The target is an RNA-binding S4 domain-containing protein from Enterobacterales.

Target sequence: MKEKPTETVRLDKWLWAARFYKTRALAREMIEGGKVHYNGQRSKPGKIVELDAMLTLRQGNDERTVRIIGITEQRRPASEAVNLYEETAESIEKREKNGPGAQNERPDHAAP

Starting antibody Fv, numbered sequentially along each chain: VH: EVQLVQSGAEVKKPGASVKVSCKASGFLITERLIHWVRQRPGQGLEWIGWILARISETMFDPKFQGKARITVDASISTAYLELSRLRSDDTAVYYCSRLINGYWGQGTLVTVSS VL: AVVMTQTPLSLPVTLGQPASISCKSSQSIGSKNSINGPNWFQQRPGQSPKRLIYLISNRASGVPDRFSGSGSGTDFTLKISRVEAEDLGVYYCWQFHDDQVTFGQGTKLEIK

In silico complex, binder last:
């Protein structure tokens, strides 16, 4: 008797499906280059993603920490892709402080 | 902490328009879908539409197309629902929400009466 | 659009006893490799809805383990193993498909 395999999605494919990277090849490159951590550890492109796993990843100059809350193997429109993850409040605060929109962040100079 | 805080109750006459606001904190309003949902007295939830401001995209339930307008002012982290040509059966509590994430505004009662 | 049909619409219960709510979709939506749902909201009297179950069977943070979700294909169930007074209110199943959201009609859980 053959048991049907549980549908599984590789980390490289999930990152592409969720629109974190424009191509699957770029997703693999970023994983292999240590720019993507899975549950706090370096990972491989073939890692099977799980609900509630935590990813820390780079997108250009931004770093995001997200929880996986949906899994698909197909690259989805942006309106669906944003439903695949939840970014942590700390990650959002960090990006707002150091990225676009943080242009007036006062440096540590001469504060009273 | 994620919060969605809505504007106060409105009383309108039939034929008027209303604009309800939803101020977001704890996330970047442009990066997530903001949904609008209404609940008429004693009735269930009705989905109106969503906006994803990062890509300037909206979607509506067909019965609200042309009646509802959804916008975002990113500079003040605020989404808006505007309803035109109000009728008495538009009387409802209107919610903004990040549905899949489970965050809801407190609701805004819009009463339409002559 | 996907129609979500809940039964019953009114569910009288005795505190301490189990409760079961059915949700049927007009087309197949449930799978592990899916972002469509169904999901369940709880709405207590006078309050905004709150997330209860997402993606068929995953309890939202802070939701007691007496709540469970199950199902596949077009047939889904929310169960409460032992109803408590704070569980009274209205329960909605809902889903996201083709950029559209649809809600079930709601099931009012009330004291017998």
């Amino acid at each position: 008797m053959k048991e049907k395999p549980t549908e599984t999605v590789r980390l490289d494919k999930w990152l592409w499906a969720a629109r974190f990277y424009k191509t699957r090849a770029l997703a693999r490159e970023m994983i292999e280059g240590g720019k993507v951590h899975y549950n706090g550890q370096r990972s491989k492109p073939g890692k099977i993603v799980e609900l509630d796993a935590m990813l820390t990843l780079r997108q250009g100059n931004d770093e995001r920490t997200v929880r996986i809350i949906g899994i698909t193997e197909q690259r989805r429109p942006a309106s669906e892709a944003v439903n695949l993850y939840e970014e942590t409040a700390e990650s959002i605060e960090k990006r707002e402080k150091n990225g676009p929109g943080a242009q007036n962040e006062r440096p540590d100079h001469a504060a009273p | 902490e994620v919060q969605l805080v809505q504007s106060g109750a409105e009383v309108k006459k039939p034929g008027a328009s209303v604009k309800v606001s939803c101020k977001a904190s704890g996330f970047l309003i442009t990066e997530r879908l903001i949904h609008w949902v209404r609940q008429r007295p004693g009735q269930g939830l009705e989905w109106i539409g969503w906006i994803l401001a990062r890509i300037s995209e909206t979607m509506f339930d067909p019965k609200f197309q042309g009646k509802a307008r959804i916008t975002v002012d990113a500079s003040i982290s605020t989404a808006y629902l505007e309803l035109s040509r109000l009728r008495s059966d538009d009387t409802a509590v209107y919610y903004c929400s990040r549905l899949i994430n489970g965050y809801w505004g407190q609701g805004t009662l819009v009463t339409v009466s002559s | 659009a996907v129609v979500m049909t809940q039964t019953p619409l009114s569910l009288p219960v005795t505190l301490g006893q189990p409760a079961s709510i059915s949700c049927k979709s007009s087309q197949s939506i449930g799978s592990k490799n899916s972002i469509n749902g169904p999901n369940w909201f709880q709405q207590r009297p006078g309050q905004s809805p709150k997330r209860l179950i997402y993606l068929i069977s995953n309890r939202a943070s802070g939701v007691p383990d007496r709540f469970s979700g199950s199902g596949s294909g077009t047939d889904f169930t929310l169960k409460i193993s032992r109803v408590e007074a704070e569980d009274l209110g209205v329960y909605y199943c809902w889903q996201f498909h083709d950029d559209q959201v649809t809600f079930g009609q709601g099931t009012k859980l009330e004291i017998k």

Every structure and outcome here is a computed view of the interface, and none comes from a laboratory measurement.

The first design mutates heavy-chain glutamate 31 to leucine and light-chain aspartate 98 to threonine, yielding a binder predicted to grip the target far less firmly than the starting antibody. In that antibody, Glu31 forms salt bridges with target Arg64 and Arg95, though it also lies near target Glu87, and Asp98 sits close to the like-charged target Glu80. The mutant has no reliable pose. Leucine cannot pair with two arginines, which plausibly outweighs any relief from repulsion. The starting antibody remains the reference, the best design so far.

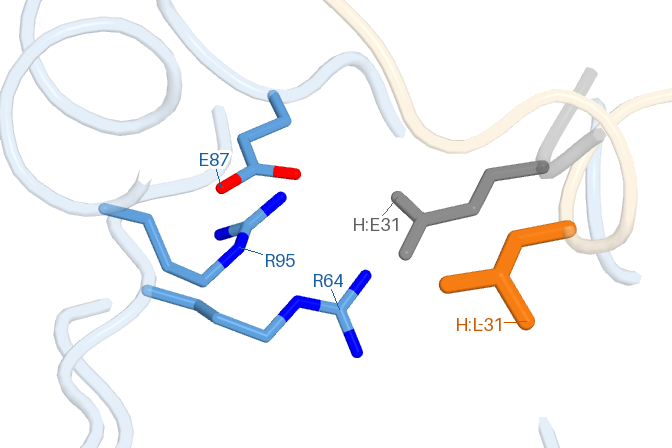
Heavy-chain glutamate 31 to leucine beside target Arg64, Glu87 and Arg95, with the old side chain gray, the new one orange and target residues blue. These views use one predicted model apiece and draw its polar contacts as dashes; the text follows the consensus of the predictions, so the two can differ.

The second design changes heavy-chain leucine 33 to tryptophan and heavy-chain arginine 54 to isoleucine. In a word, predicted binding is worse, and by a wide margin. Leu33, in CDR-H1, rests against target Ser79, while Arg54, in CDR-H2, only grazes target Ala78 and Val82. The mutant cannot be placed with confidence. Tryptophan may be too bulky against this target helix, though the two mutations cannot be separated.

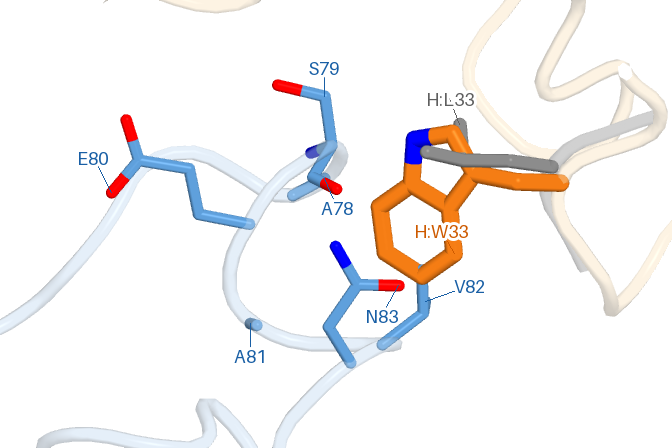
Heavy-chain leucine 33 to tryptophan, overlaid on the reference pose beside target Ala78 through Asn83.

Heavy-chain leucine 28 to phenylalanine, together with heavy-chain asparagine 101 to arginine, appears beneficial to predicted binding. Leu28 lies against target Ile92 and Glu96; phenylalanine keeps both and adds Arg95, suggesting that a broad ring covers this helix face better. In CDR-H3, Asn101 hydrogen-bonds to target Glu86, whereas the longer arginine leans on both Glu86 and Ile69. Heavy-chain Arg32 also gains packing with target Tyr85, and light-chain Tyr54 loses a hydrogen bond to target Asp52. Either mutation could drive the gain, and both enter the new reference.

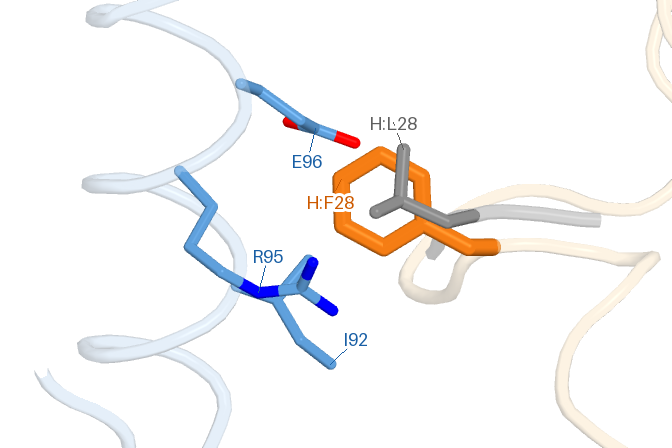
Heavy-chain leucine 28 to phenylalanine beside target Ile92, Arg95 and Glu96.

Mutating heavy-chain phenylalanine 28 to histidine and heavy-chain leucine 52 to asparagine yields a binder expected to hold the target much less firmly than the reference. Both mutations put polar groups where hydrophobic ones sit against the target: Phe28 on Ile92, Arg95 and Glu96, and Leu52 on Ala78. No trustworthy pose emerges, so weakened nonpolar packing is only an inference.

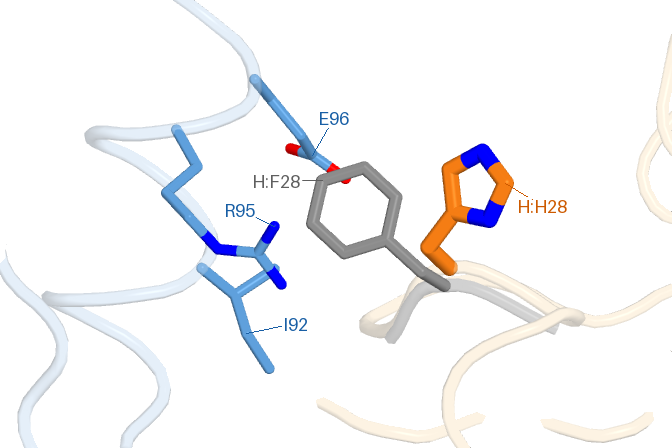
Heavy-chain phenylalanine 28 to histidine, overlaid on the reference pose beside target Ile92, Arg95 and Glu96.

For light-chain phenylalanine 96 to leucine with light-chain aspartate 98 to glycine, both in CDR-L3, the one-word prediction is neutral. Phe96 contacts target Glu80 and Asn83, while leucine just brushes Asn83. Glycine gives up the salt bridge Asp98 makes with target Arg76 in the reference, but also removes a negative charge near Glu80. Elsewhere, heavy-chain Arg32 gains a salt bridge to target Glu86 and light-chain Ile35 leaves Glu80. Gains and losses may cancel, and the reference is unchanged.

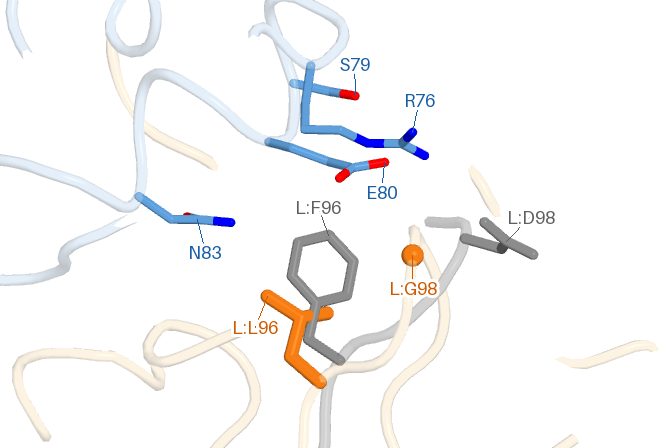
Light-chain phenylalanine 96 to leucine and aspartate 98 to glycine beside target Arg76, Ser79, Glu80 and Asn83.

Heavy-chain phenylalanine 28 to asparagine plus light-chain serine 34 to alanine appears strongly detrimental to modelled binding. Asparagine hydrogen-bonds to target Glu96 but gives up the ring's packing along the helix, and nearby heavy-chain Glu31 loses its salt bridge to target Arg64. Light-chain residue 34 skims target Ile71 either way. Position 28 is therefore the likelier cause, with an exposed hydrogen bond a poor substitute for buried surface.

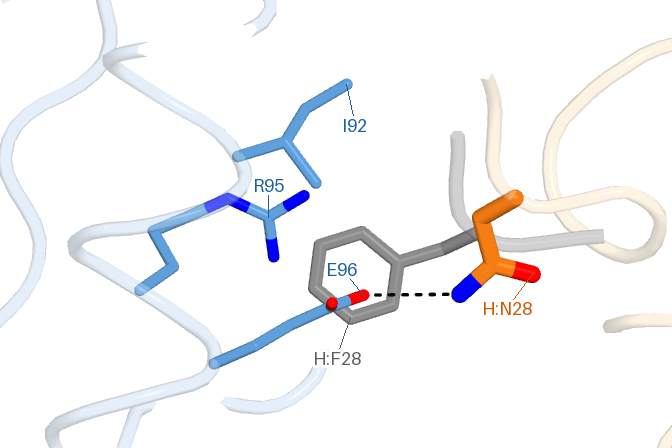
Heavy-chain phenylalanine 28 to asparagine beside target Ile92, Arg95 and Glu96.

Heavy-chain phenylalanine 28 to histidine, now paired with light-chain tyrosine 54 to valine, gives a binder predicted to grip less firmly than the reference. Histidine still rests on target Ile92 and Glu96 and hydrogen-bonds to the latter, but it misses Arg95. Tyr54, a framework residue, lightly touches target Leu51, Asp52 and Ile69, while valine makes no lasting contact. The smaller, more polar ring at heavy-chain 28 may cover the helix too poorly, though its effect is not isolated.

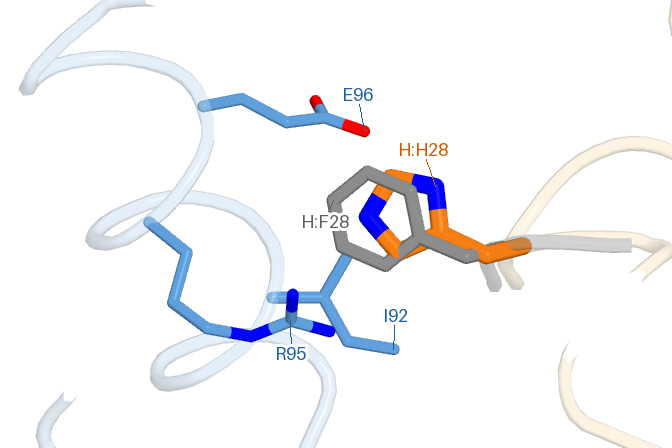
Heavy-chain phenylalanine 28 to histidine beside target Ile92, Arg95 and Glu96.

Heavy-chain arginine 54 to tryptophan with light-chain serine 31 to aspartate is, in short, predicted to be far worse. Arg54 hydrogen-bonds to target His109 in the reference; the pose now shifts, leaving tryptophan in glancing contact with target Tyr85. Light-chain residue 31, in CDR-L1, has no stable contact before or after. Either the bulky ring or the added negative charge could be responsible.

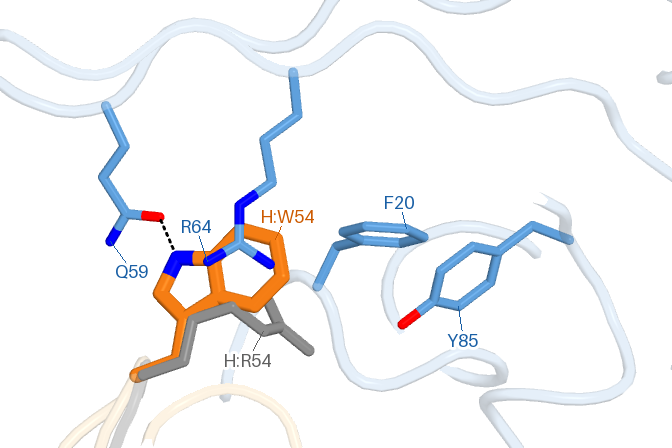
Heavy-chain arginine 54 to tryptophan near target Phe20, Gln59, Arg64 and Tyr85, with the reference binder overlaid on the new pose.

Heavy-chain arginine 32 to phenylalanine and heavy-chain glutamate 57 to aspartate together appear very harmful to predicted binding. Arg32 hydrogen-bonds to the backbone of target Val82 and Tyr85 and lies against Tyr85. Phenylalanine has no side-chain donors and settles on target Glu86 and Ile92 instead. Its CDR-H1 neighbors change partners too: Phe28 trades target Arg95 for Glu93, Leu33 leaves Ser79, and Glu31 loses Arg64 while approaching Ile92 and the like-charged Glu96. Residue 57 only goes from no steady contact to brushing target Ser79, so Arg32 probably anchors the loop.

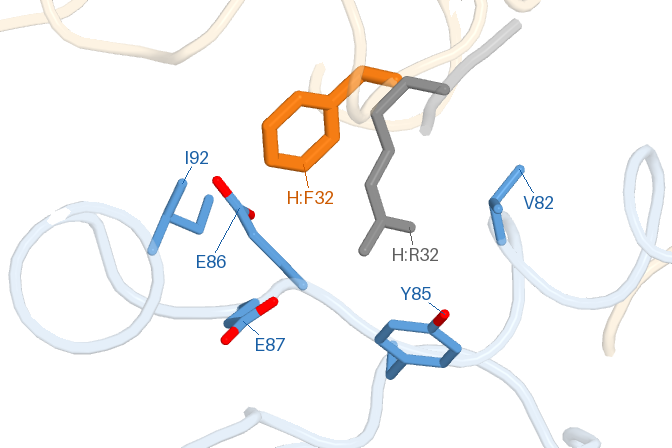
Heavy-chain arginine 32 to phenylalanine beside target Val82, Tyr85, Glu86, Glu87 and Ile92.

Heavy-chain phenylalanine 27 to leucine with light-chain serine 31 to glutamate yields a binder computed to hold on far less firmly. Phe27 only grazes target Ile92, and leucine, like both residues at light-chain 31, makes no steady contact. Heavy-chain Arg32 even gains a salt bridge to target Glu86, while heavy-chain Leu52 and light-chain Ile35 pick up target Val82 and Gly70. The contacts do not explain the drop. Phe27 may support its loop, or acid at light-chain 31, also present in the previous serine 31 mutant, may suit the target poorly.

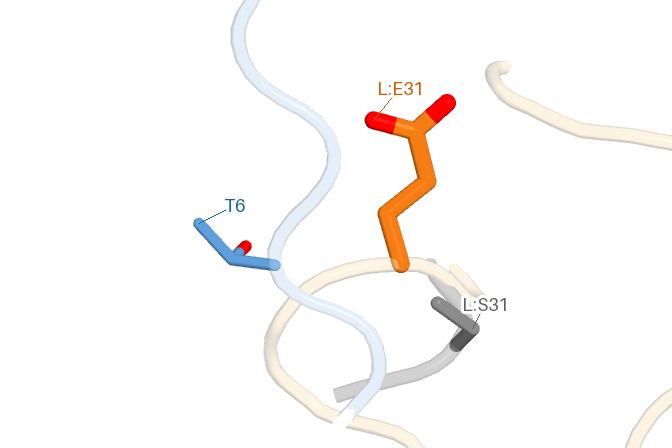
Light-chain serine 31 to glutamate near target Thr6.

Summed up in a word, light-chain serine 34 to asparagine with light-chain tyrosine 54 to serine is predicted to be better. Residue 34 skims target Ile71 before and after, and serine at 54 drops the tyrosine's faint contacts with target Leu51, Asp52 and Ile69. No new contact accounts for the gain, and neither mutation can be credited alone. The tyrosine does seem dispensable, which points further toward heavy-chain His28 in the earlier valine design. Both mutations are carried into the new reference.

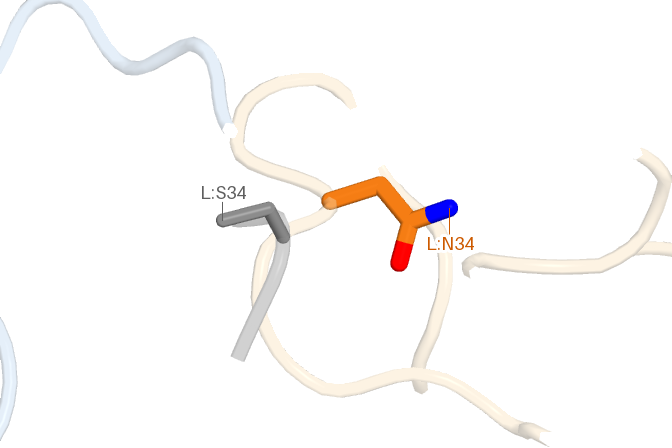
Light-chain serine 34 to asparagine, with the reference binder overlaid on the new pose and no target residue close enough to draw.

Heavy-chain isoleucine 100 to phenylalanine plus light-chain isoleucine 35 to proline appears detrimental to predicted binding. Phenylalanine keeps the CDR-H3 contact with target Asn83 and adds Ile69. Proline, however, abandons Ile35's hydrophobic contact with target Leu84, and heavy-chain Leu33 comes off target Val82. Those losses, or proline's constraint on the CDR-L1 backbone, may outweigh the added ring.

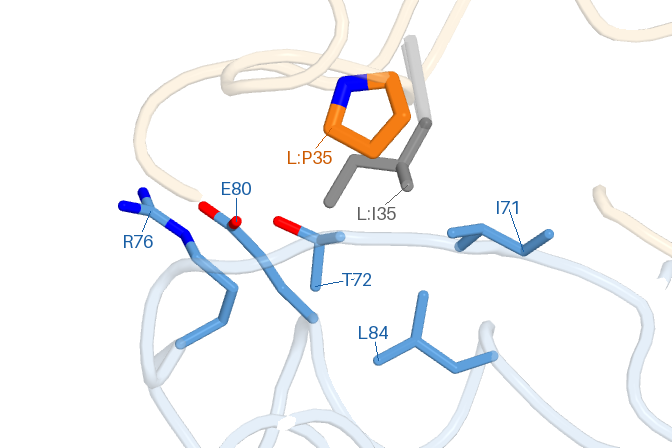
Light-chain isoleucine 35 to proline near target Ile71, Thr72, Arg76, Glu80 and Leu84.

Heavy-chain phenylalanine 28 to proline and heavy-chain leucine 33 to phenylalanine produce a binder with a far weaker predicted grip. In the reference, Phe28 spans target Ile92, Arg95 and Glu96, and Leu33 fits against target Ser79 and Val82. The mutant finds no dependable pose. Proline removes the ring and may distort CDR-H1, while phenylalanine at 33, like tryptophan before it, may crowd the helix.

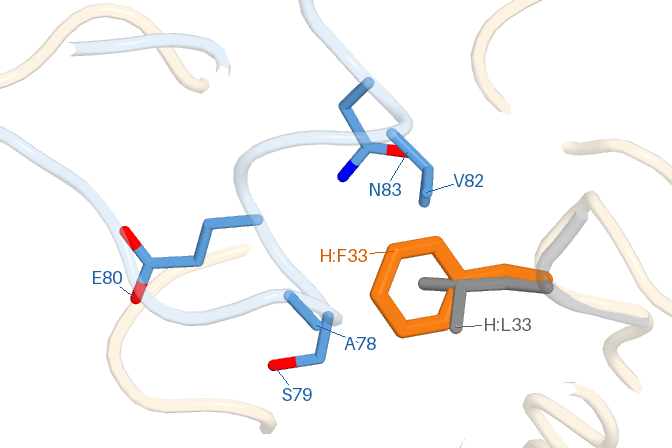
Heavy-chain leucine 33 to phenylalanine, overlaid on the reference pose beside target Ala78, Ser79, Glu80, Val82 and Asn83.

The predicted verdict on light-chain asparagine 33 to lysine with light-chain asparagine 58 to arginine is neutral. Lysine exchanges Asn33's hydrogen bond to target Thr72 for glancing contacts with Thr6, Glu7, Thr8 and Ile71. In CDR-L2, Asn58 hardly reaches target Leu51, whereas arginine lies against it and forms a salt bridge with Asp52. Heavy-chain Leu33 and light-chain Lys32 lose packing with target Val82 and Glu7, respectively, perhaps offsetting that gain. Neither mutation is kept.

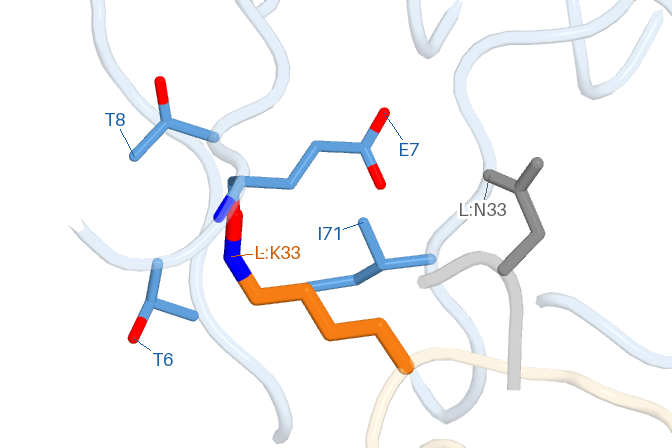
Light-chain asparagine 33 to lysine near target Thr6, Glu7, Thr8 and Ile71, with the reference binder overlaid on the new pose.

Heavy-chain phenylalanine 28 to valine with heavy-chain isoleucine 100 to asparagine appears unfavorable for modelled binding. Valine reaches only target Ile92, leaving Arg95 and Glu96 uncovered. Asn100 stays against target Asn83 and adds a hydrogen bond to it, and heavy-chain Arg101 gains a salt bridge to target Glu86. The polar gains evidently fall short, suggesting that position 28 needs size as well as hydrophobicity.

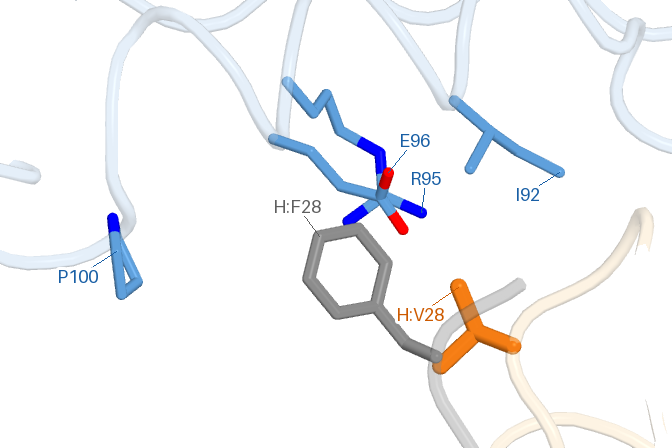
Heavy-chain phenylalanine 28 to valine beside target Ile92, Arg95, Glu96 and Pro100.

Heavy-chain arginine 54 to leucine with light-chain asparagine 58 to arginine yields a binder expected to grip about as firmly as the reference. Arg54 only brushes target Ala78 and Val82 here, and leucine rests on target His109 instead. Arg58 again engages target Leu51 and Asp52, and light-chain Lys32 again loses packing with target Glu7. Arginine thus seems nonessential at heavy-chain 54, and the new salt bridge brings no net gain in either pairing. The reference stands.

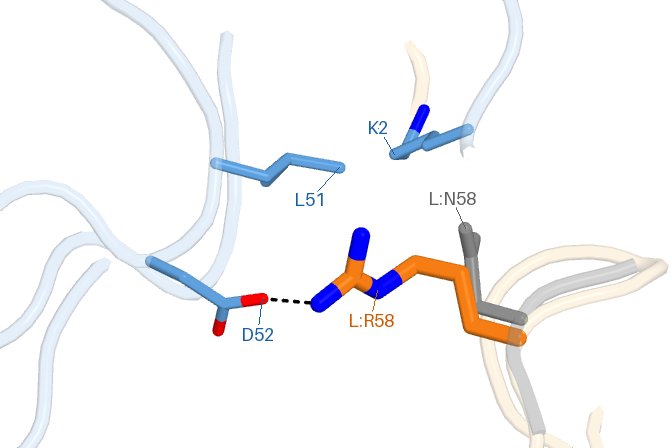
Light-chain asparagine 58 to arginine beside target Lys2, Leu51 and Asp52.

Heavy-chain arginine 32 to threonine with light-chain lysine 32 to tyrosine is, put simply, predicted to be much worse. Threonine merely grazes target Val82, probably too short to reproduce the arginine's backbone hydrogen bonds and its packing with Tyr85. Lys32 lies against target Glu7, hydrogen-bonds to it through its own backbone and forms a salt bridge with target Glu73; tyrosine retains none of this. Heavy-chain Leu52 gains target Val82, and heavy-chain Arg101 pairs with target Glu86 but nears the like-charged Arg67. Either lost basic residue could explain the drop.

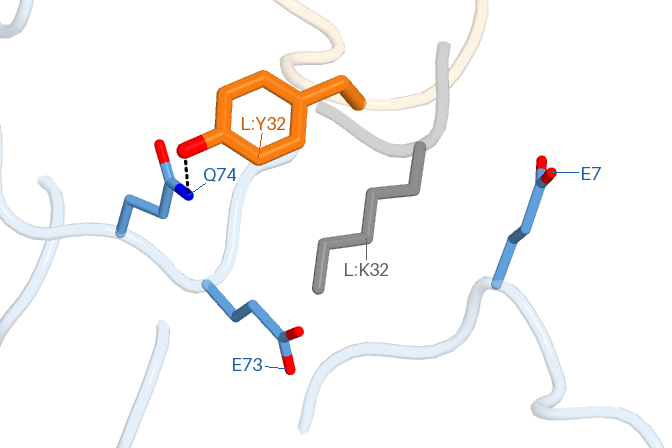
Light-chain lysine 32 to tyrosine near target Glu7, Glu73 and Gln74.

The best design overall carries heavy-chain leucine 28 to phenylalanine and asparagine 101 to arginine, plus light-chain serine 34 to asparagine and tyrosine 54 to serine. It is predicted to bind far better than the starting antibody, and its interface is modelled with confidence.

Final sequence: VH: EVQLVQSGAEVKKPGASVKVSCKASGFFITERLIHWVRQRPGQGLEWIGWILARISETMFDPKFQGKARITVDASISTAYLELSRLRSDDTAVYYCSRLIRGYWGQGTLVTVSS VL: AVVMTQTPLSLPVTLGQPASISCKSSQSIGSKNNINGPNWFQQRPGQSPKRLISLISNRASGVPDRFSGSGSGTDFTLKISRVEAEDLGVYYCWQFHDDQVTFGQGTKLEIK

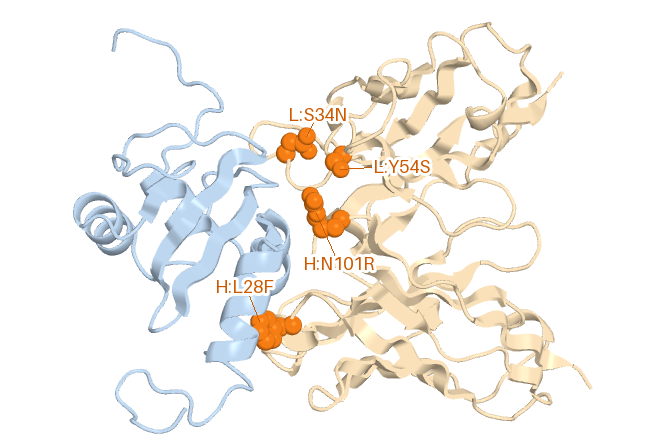
The whole final complex, with the target pale blue, the binder pale orange and the side chains that differ from the start as orange spheres.

Because every design changes two residues, preferences at single positions remain inferences. The predictions favor an interface built around heavy-chain CDR-H1: a large nonpolar ring at 28 across target Ile92, Arg95 and Glu96; an acid at 31 for Arg64 and Arg95; arginine at 32 for the Val82 and Tyr85 backbone; and a leucine-sized side chain at 33 against Ser79 and Val82. Around that loop, the best model uses heavy-chain Trp50, Leu52 and Ile100 to cover target Ser79, Ala78 and Asn83, with heavy-chain Arg98 and Arg101 at Glu86. On the light chain, the predictions favor lysine at 32 for target Glu7 and Glu73, a hydrophobic residue at 35 for Leu84, and Asn34 paired with Ser54. Light-chain 33, 58, 96 and 98 look more tolerant.

The predictions disfavor small or polar residues at heavy-chain 28, aromatics at heavy-chain 33, removal of the charges at heavy-chain 31 or 32, proline in either CDR1 and, more tentatively, acids at light-chain 31. On this target, an extra hydrogen bond or salt bridge is not expected to repay the loss of good packing.